Client: The target is UPF0260 protein PFL_1499, with this sequence: MAAKVEPFWIRKTLEQLDQDEWESLCDGCGLCCLQKLEDEDDNSVYYTRIACKLLDLKTCQCSDYPNRRDSVPDCIQLTPGKADEFKWLPRTCGYRLVSEGKDLPLWHHLVCGDRDAVHHERISQSGRMLAEGSVAEEDWEDHLIFRAG

The starting minibinder is: QNPSREKVIRRLLRMMRRFMEKHRGESQDFRWLFKRLRRMFDYGDYSREALRKLLRMISTFMDYYGGAAWVLLREMKNRVERFLQ

Predicted complex (target, then binder):
Amino acid sequence: MAAKVEPFWIRKTLEQLDQDEWESLCDGCGLCCLQKLEDEDDNSVYYTRIACKLLDLKTCQCSDYPNRRDSVPDCIQLTPGKADEFKWLPRTCGYRLVSEGKDLPLWHHLVCGDRDAVHHERISQSGRMLAEGSVAEEDWEDHLIFRAG
Amino acid sequence: QNPSREKVIRRLLRMMRRFMEKHRGESQDFRWLFKRLRRMFDYGDYSREALRKLLRMISTFMDYYGGAAWVLLREMKNRVERFLQ
Repeated sequence: MAAKVEPFWIRKTLEQLDQDEWESLCDGCGLCCLQKLEDEDDNSVYYTRIACKLLDLKTCQCSDYPNRRDSVPDCIQLTPGKADEFKWLPRTCGYRLVSEGKDLPLWHHLVCGDRDAVHHERISQSGRMLAEGSVAEEDWEDHLIFRAG
Repeated sequence: QNPSREKVIRRLLRMMRRFMEKHRGESQDFRWLFKRLRRMFDYGDYSREALRKLLRMISTFMDYYGGAAWVLLREMKNRVERFLQ
């Protein structure tokens, strides 16, 4: 095996990443496409298991990624210029981790080579999500799964 | 009928408060659930539907959290389920 080559997510800042490197940071967990609630008292953000209408609940992939903002205008925008907002992404998100100067977890496909590890490690909510229209918004607080920040 | 349901909610509040005091690093993660129980207690909302919604909330947290938090959540769930039988 060749000597270790320091990976691009350690060597480069977010602004230095090319498009392919940037997109590869996504672990495919689908968590950022879950609906969120903000606590009025302390502004903390909780994720629910209620999925964006475009999210494929089995694959955890957006069904119309190129045009997603046309039908979901509030869809999160992941660009280097928005890095100060990444603290509200899931704690395992590659974009958040790299923005915080942290390494990627061992189950990340860039580390282990297996794009399904995120599901086998139960990082994604595959099989445990509910479609957006299946739950009234006043009931979303019954479906909180974790606090992001 | 309702006094028994009030007693269950009061017990859950006590269990949660003790857990949050003992496990300060995790306490903020469960503030929303604690506030939900407080609202149910303060407004006397002990209907069968309110208890089912509480169970749903507890069960959803259990899918994510492990360790001492999972044990707490399981015990809370069991008490509500036993009462709803």

Consultant: Every structure and effect on binding described here is computed, not measured.

Client: The first trial changes the binder by Gln28Glu. The glutamine rests against target Arg147, with a backbone hydrogen bond to target Tyr46.

Consultant: Predicted affinity is about level, so the starting design remains the reference, the best design so far. Glutamate keeps both contacts but forms no salt bridge, while binder Asp29 loses its bridge to target Arg147.

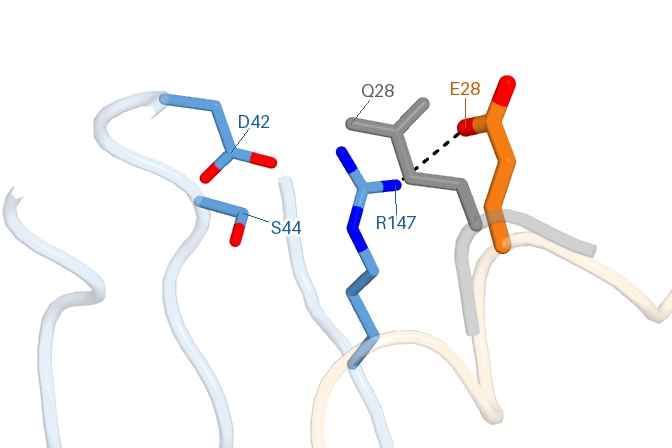
Gln28Glu near target Asp42, Ser44 and Arg147, with the old side chain gray, the new orange and target residues blue. These views use one predicted model apiece and draw its polar contacts as dashes; the text follows the consensus of the predictions, so the two can differ.

Client: What about Phe30Asn? That ring only grazes target Tyr46.

Consultant: This is a poorer predicted binder. Asparagine makes no lasting target contact, and several contacts elsewhere disappear, so the ring may help position the binder's helices.

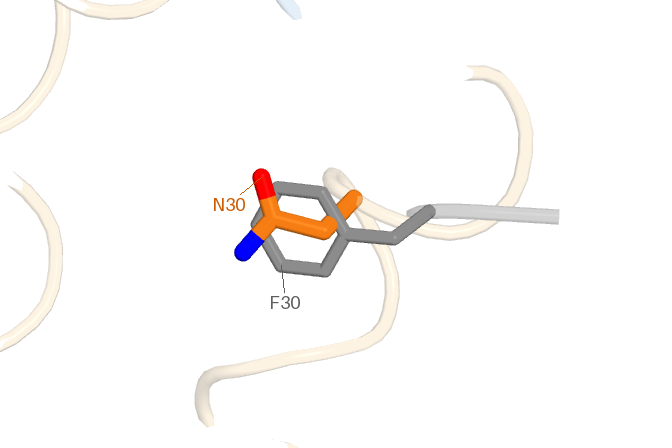
Phe30Asn, with no target residue close enough to draw.

Client: And Arg31Lys with Tyr64Val? The arginine forms a salt bridge with target Asp42, and the tyrosine lies against target Ile145 and Phe146.

Consultant: Predicted affinity rises, and both changes enter the reference. Lysine keeps the bridge, while valine touches only Ile145. A compact hydrophobic group may suffice there, though neither change can be credited alone.

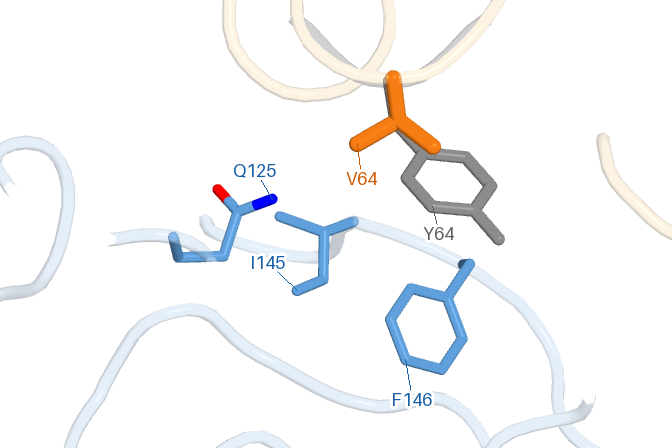
Tyr64Val beside target Gln125, Ile145 and Phe146.

Client: Next come Lys31Glu and Lys53Met. Lys31 pairs with target Asp42, while Lys53 pairs with target Asp139 and touches Asp142.

Consultant: The predicted loss is large, with no reliable placement of the binder. Reversing one positive charge and removing another probably undermines attraction to these acidic residues.

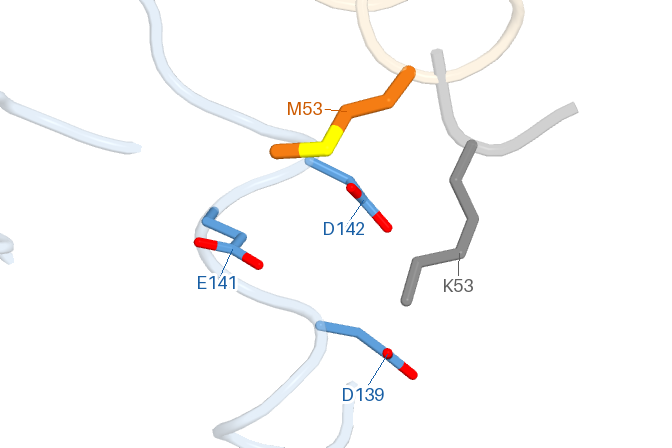
Lys53Met near target Asp139, Glu141 and Asp142.

Client: How does Tyr65His fare? This loop tyrosine just brushes target Ile145, Phe146 and Arg147.

Consultant: It is computed to be favorable and joins the reference. Histidine hydrogen-bonds to the Ile145 backbone, and binder Asp29 gains contacts with target Phe146 and the Arg147 backbone. A closer fit along this strand seems to outweigh two interactions lost elsewhere.

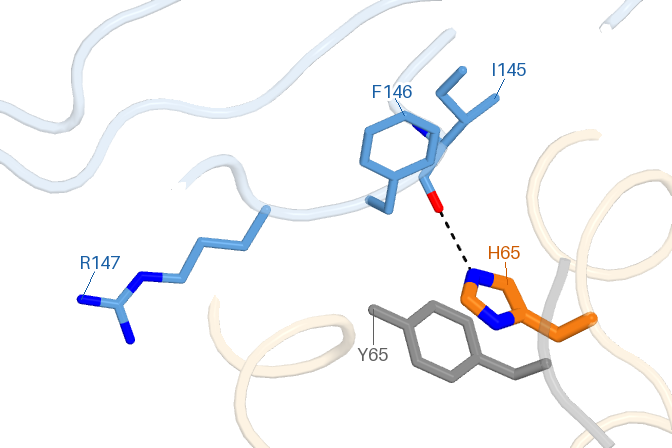
Tyr65His beside target Ile145, Phe146 and Arg147.

Client: What of Asp63Trp with Val64Arg? Asp63 has a salt bridge to target Arg49, a backbone hydrogen bond to Arg122 and contact with Arg128. Val64 touches target Ile145.

Consultant: Predicted affinity falls steeply, and the bound arrangement is uncertain. Losing an acid among arginines, adding bulk and putting charge against isoleucine could all contribute.

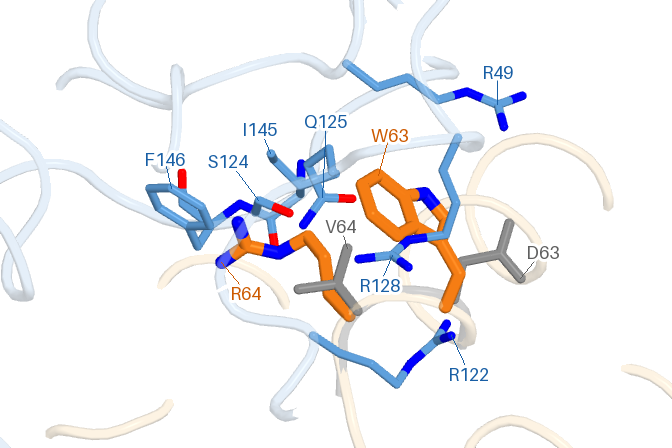
Asp63Trp and Val64Arg laid onto the earlier design's pose, near target Arg49, Arg122, Arg128 and Ile145.

Client: And Gln28Asn? The glutamine now hydrogen-bonds to target Arg147, besides its backbone bond to target Tyr46.

Consultant: The prediction hardly moves, and the reference stands. The shorter amide keeps the backbone bond and merely touches Arg147, suggesting that the hydrogen bond to that arginine matters little.

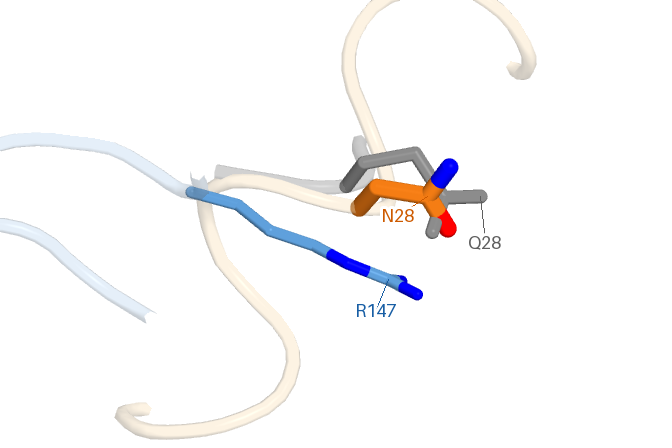
Gln28Asn beside target Arg147.

Client: Another trial combines Asp29Val, Lys35Arg, Phe61Val and Asp63Tyr. On the target, Asp29 pairs with Arg91 and contacts Phe146 and Arg147, Lys35 bridges Asp39 and Asp41, Phe61 covers Leu144 and Ile145, and Asp63 meets its three arginines.

Consultant: This is expected to be a much weaker binder, and no dependable complex emerges. Removing two acids and shrinking a hydrophobic contact are plausible causes, but their effects cannot be separated.

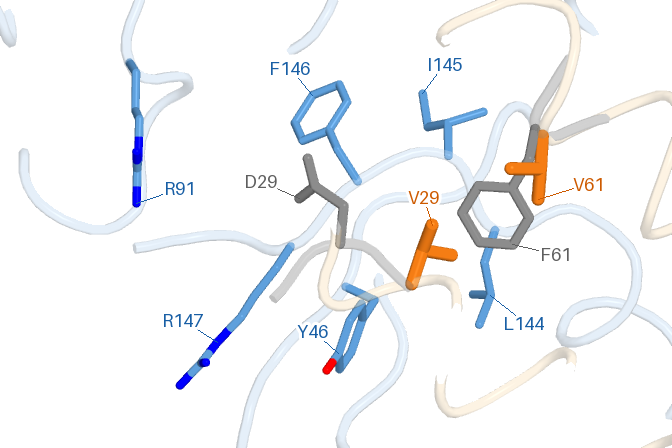
Asp29Val and Phe61Val near target Arg91, Leu144, Ile145 and Phe146.

Client: What happens with Asp29Trp and Phe61Trp, starting from those same contacts?

Consultant: There is another large predicted loss, with no trustworthy placement. Two bulky rings may not fit along the target strand.

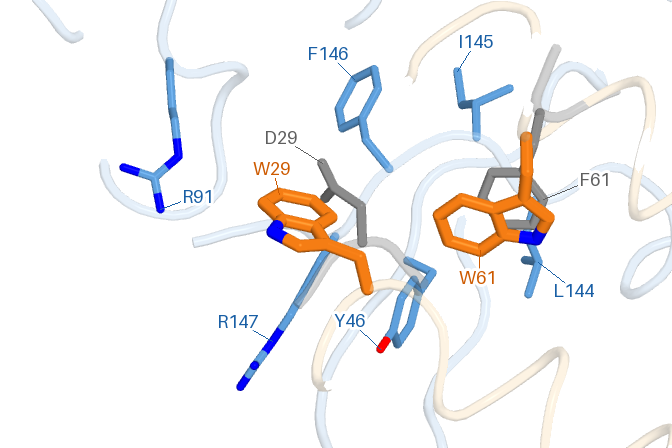
Asp29Trp and Phe61Trp near target Arg91, Leu144, Ile145 and Phe146.

Client: And Lys35Glu alone, replacing the lysine that bridges target Asp39 and Asp41?

Consultant: It is computed to be strongly unfavorable. Glutamate holds no steady contact, probably because both aspartates repel it. Binder Lys31 picks up a bridge to Asp39, which apparently cannot compensate.

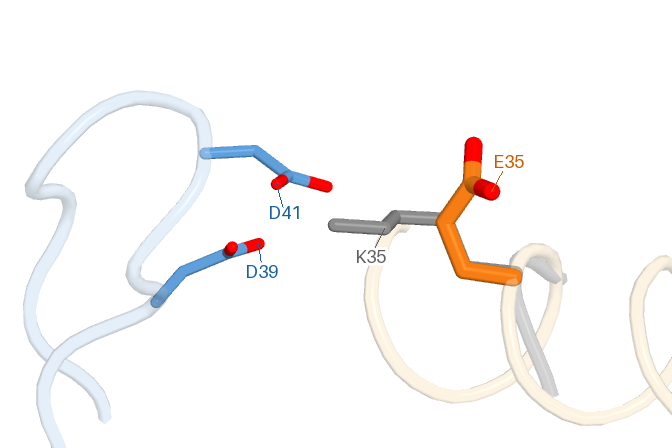
Lys35Glu near target Asp39 and Asp41.

Client: How about Trp32Phe? The tryptophan nestles among target Leu37, Glu38, Asp39, Tyr46, Glu141 and Leu144, and hydrogen-bonds to Glu141.

Consultant: Predicted affinity falls, so the reference is unchanged. The smaller ring no longer reaches Leu37 or Glu38 and lacks the NH that bonds to Glu141, which likely explains the loss.

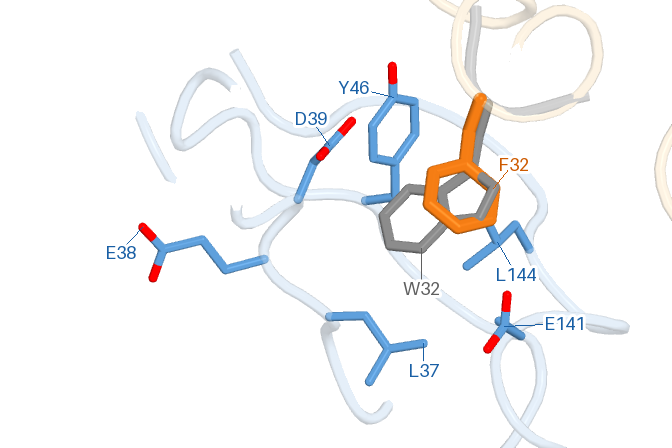
Trp32Phe among target Leu37, Glu38, Asp39, Tyr46, Glu141 and Leu144.

Client: Next are Arg39Leu and Arg56Asn. Binder Arg39 scarcely reaches target Glu141, while Arg56 lies against target Asp142 and His143, forming a salt bridge with the aspartate.

Consultant: The result is a far poorer predicted binder whose position is unresolved. Losing Arg56 seems the likelier cause, given its closer involvement, but this trial does not isolate it.

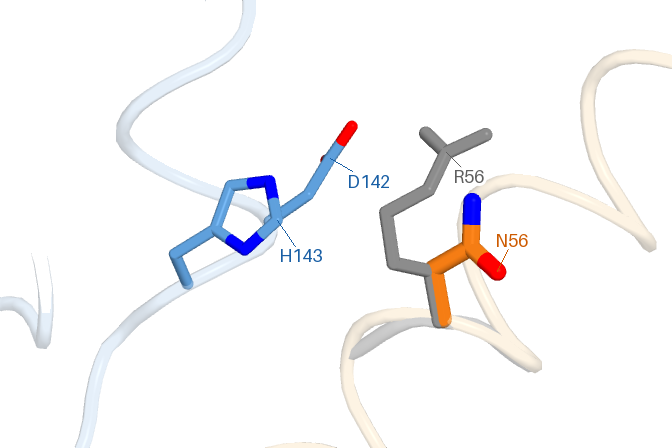
Arg56Asn laid onto the earlier design's pose, beside target Asp142 and His143.

Client: What about Asp29Asn? The aspartate pairs with target Arg91, touches Phe146 and hydrogen-bonds to the Arg147 backbone.

Consultant: That brings a predicted gain and becomes the reference. Asparagine keeps both strand contacts and gives up the salt bridge. The charge appears dispensable, though the contacts do not explain the improvement.

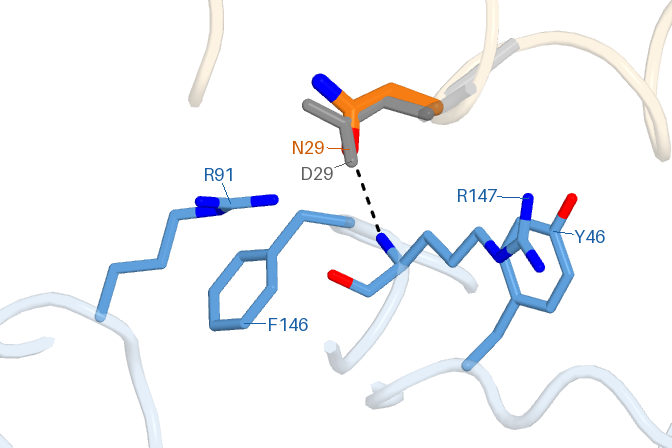
Asp29Asn near target Tyr46, Arg91, Phe146 and Arg147.

Client: And Gln28Glu in this reference? The glutamine still bonds to target Tyr46 and Arg147.

Consultant: Predicted binding is essentially unchanged, so the reference stays. Glutamate keeps the backbone bond and now forms a salt bridge with Arg147, perhaps offset by the cost of shedding water from the charges.

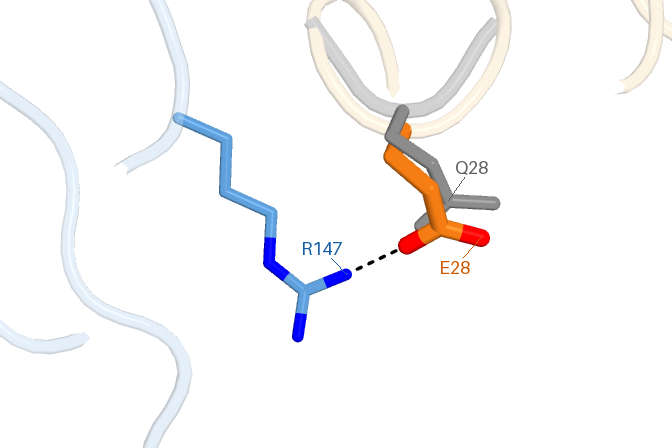
Gln28Glu beside target Arg147.

Client: What of Gly25Glu, Gln28Glu, Asn29His and Trp32Phe together? Gly25 has no stable contact. On the target, Gln28 bonds to Tyr46 and Arg147, Asn29 meets Phe146 and Arg147, and Trp32 occupies the site around Tyr46 and Leu144.

Consultant: This is expected to be a stronger binder, and all four changes are kept. Glu25 pairs with target Arg91, and Glu28 pairs with Arg147 but loses its Tyr46 bond. His29 preserves the strand contacts, while Phe32 again touches less than tryptophan. The new Arg91 bridge may help, but the gain belongs to the combination: separately, Gln28Glu is computed to be neutral and Trp32Phe unfavorable.

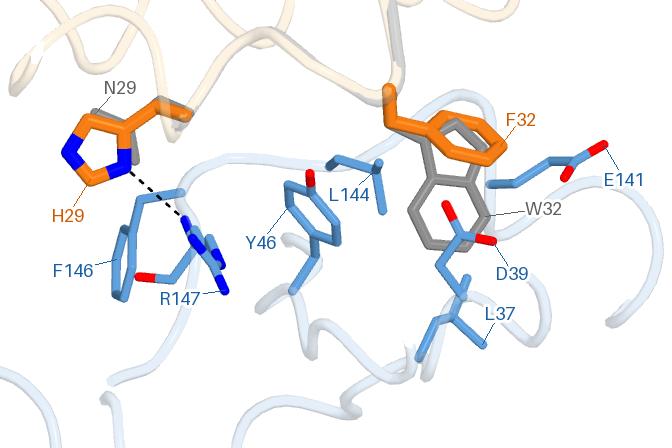
Trp32Phe and Asn29His near target Tyr46, Glu141, Leu144, Phe146 and Arg147.

Client: And Lys31Leu, Lys35Arg, Thr60Asn and Val64Met? On the target, Lys31 now sits near the like-charged Arg147, Lys35 bridges Asp39 and Asp41, Thr60 touches Arg49 and His143, and Val64 touches Ile145.

Consultant: Predicted affinity drops sharply, leaving no convincing complex to explain why. Lys35Arg appears in two large predicted losses, so arginine may fit poorly, but it is never tried alone.

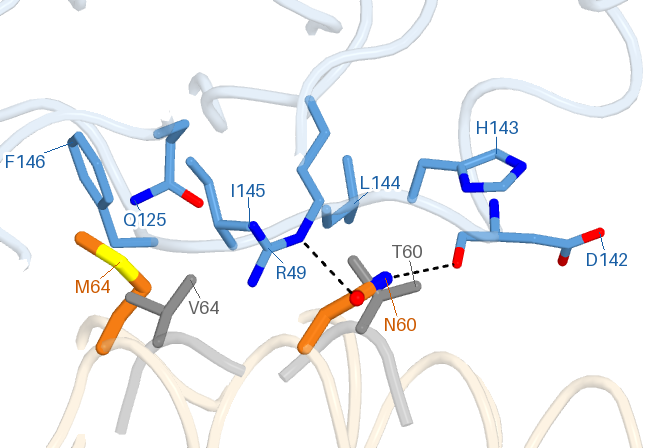
Thr60Asn and Val64Met near target Arg49, His143 and Ile145.

Client: Which design is best overall?

Consultant: The reference carrying Gly25Glu, Gln28Glu, Asp29His, Arg31Lys, Trp32Phe, Tyr64Val and Tyr65His is a far better predicted binder than the start. Its sequence is: QNPSREKVIRRLLRMMRRFMEKHREESEHFKFLFKRLRRMFDYGDYSREALRKLLRMISTFMDVHGGAAWVLLREMKNRVERFLQ

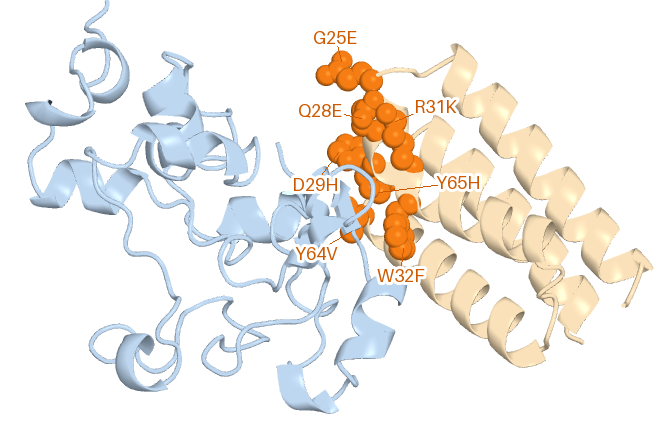
The final complex, with the target pale blue, the binder pale orange and side chains differing from the start as orange spheres.

Client: What does this target want from a binder?

Consultant: The predictions favor positive side chains facing the target's acidic patches. The clearest case is binder Lys35 against target Asp39 and Asp41. Binder Arg36, Lys53 and Arg56 likewise serve the patch formed by target Asp139, Glu141 and Asp142.

They also favor an aromatic ring at binder position 32, with tryptophan ahead in the direct comparison, and hydrophobic Phe61 and Val64 over the target's Leu144 and Ile145 patch. Hydrogen bonds to the target strand's backbone come from asparagine or histidine at binder position 29 and histidine at 65. Glutamates at binder positions 25 and 28 complement target Arg91 and Arg147, though their predicted benefit appears only in combination.

The predictions argue against an acid at binder position 35 and against swapping Phe30 for asparagine, despite its minimal target contact. More tentatively, since these changes come in groups, they disfavor removing the binder's positive charges at 53 and 56 or adding bulkier rings at 29, 61 and 63.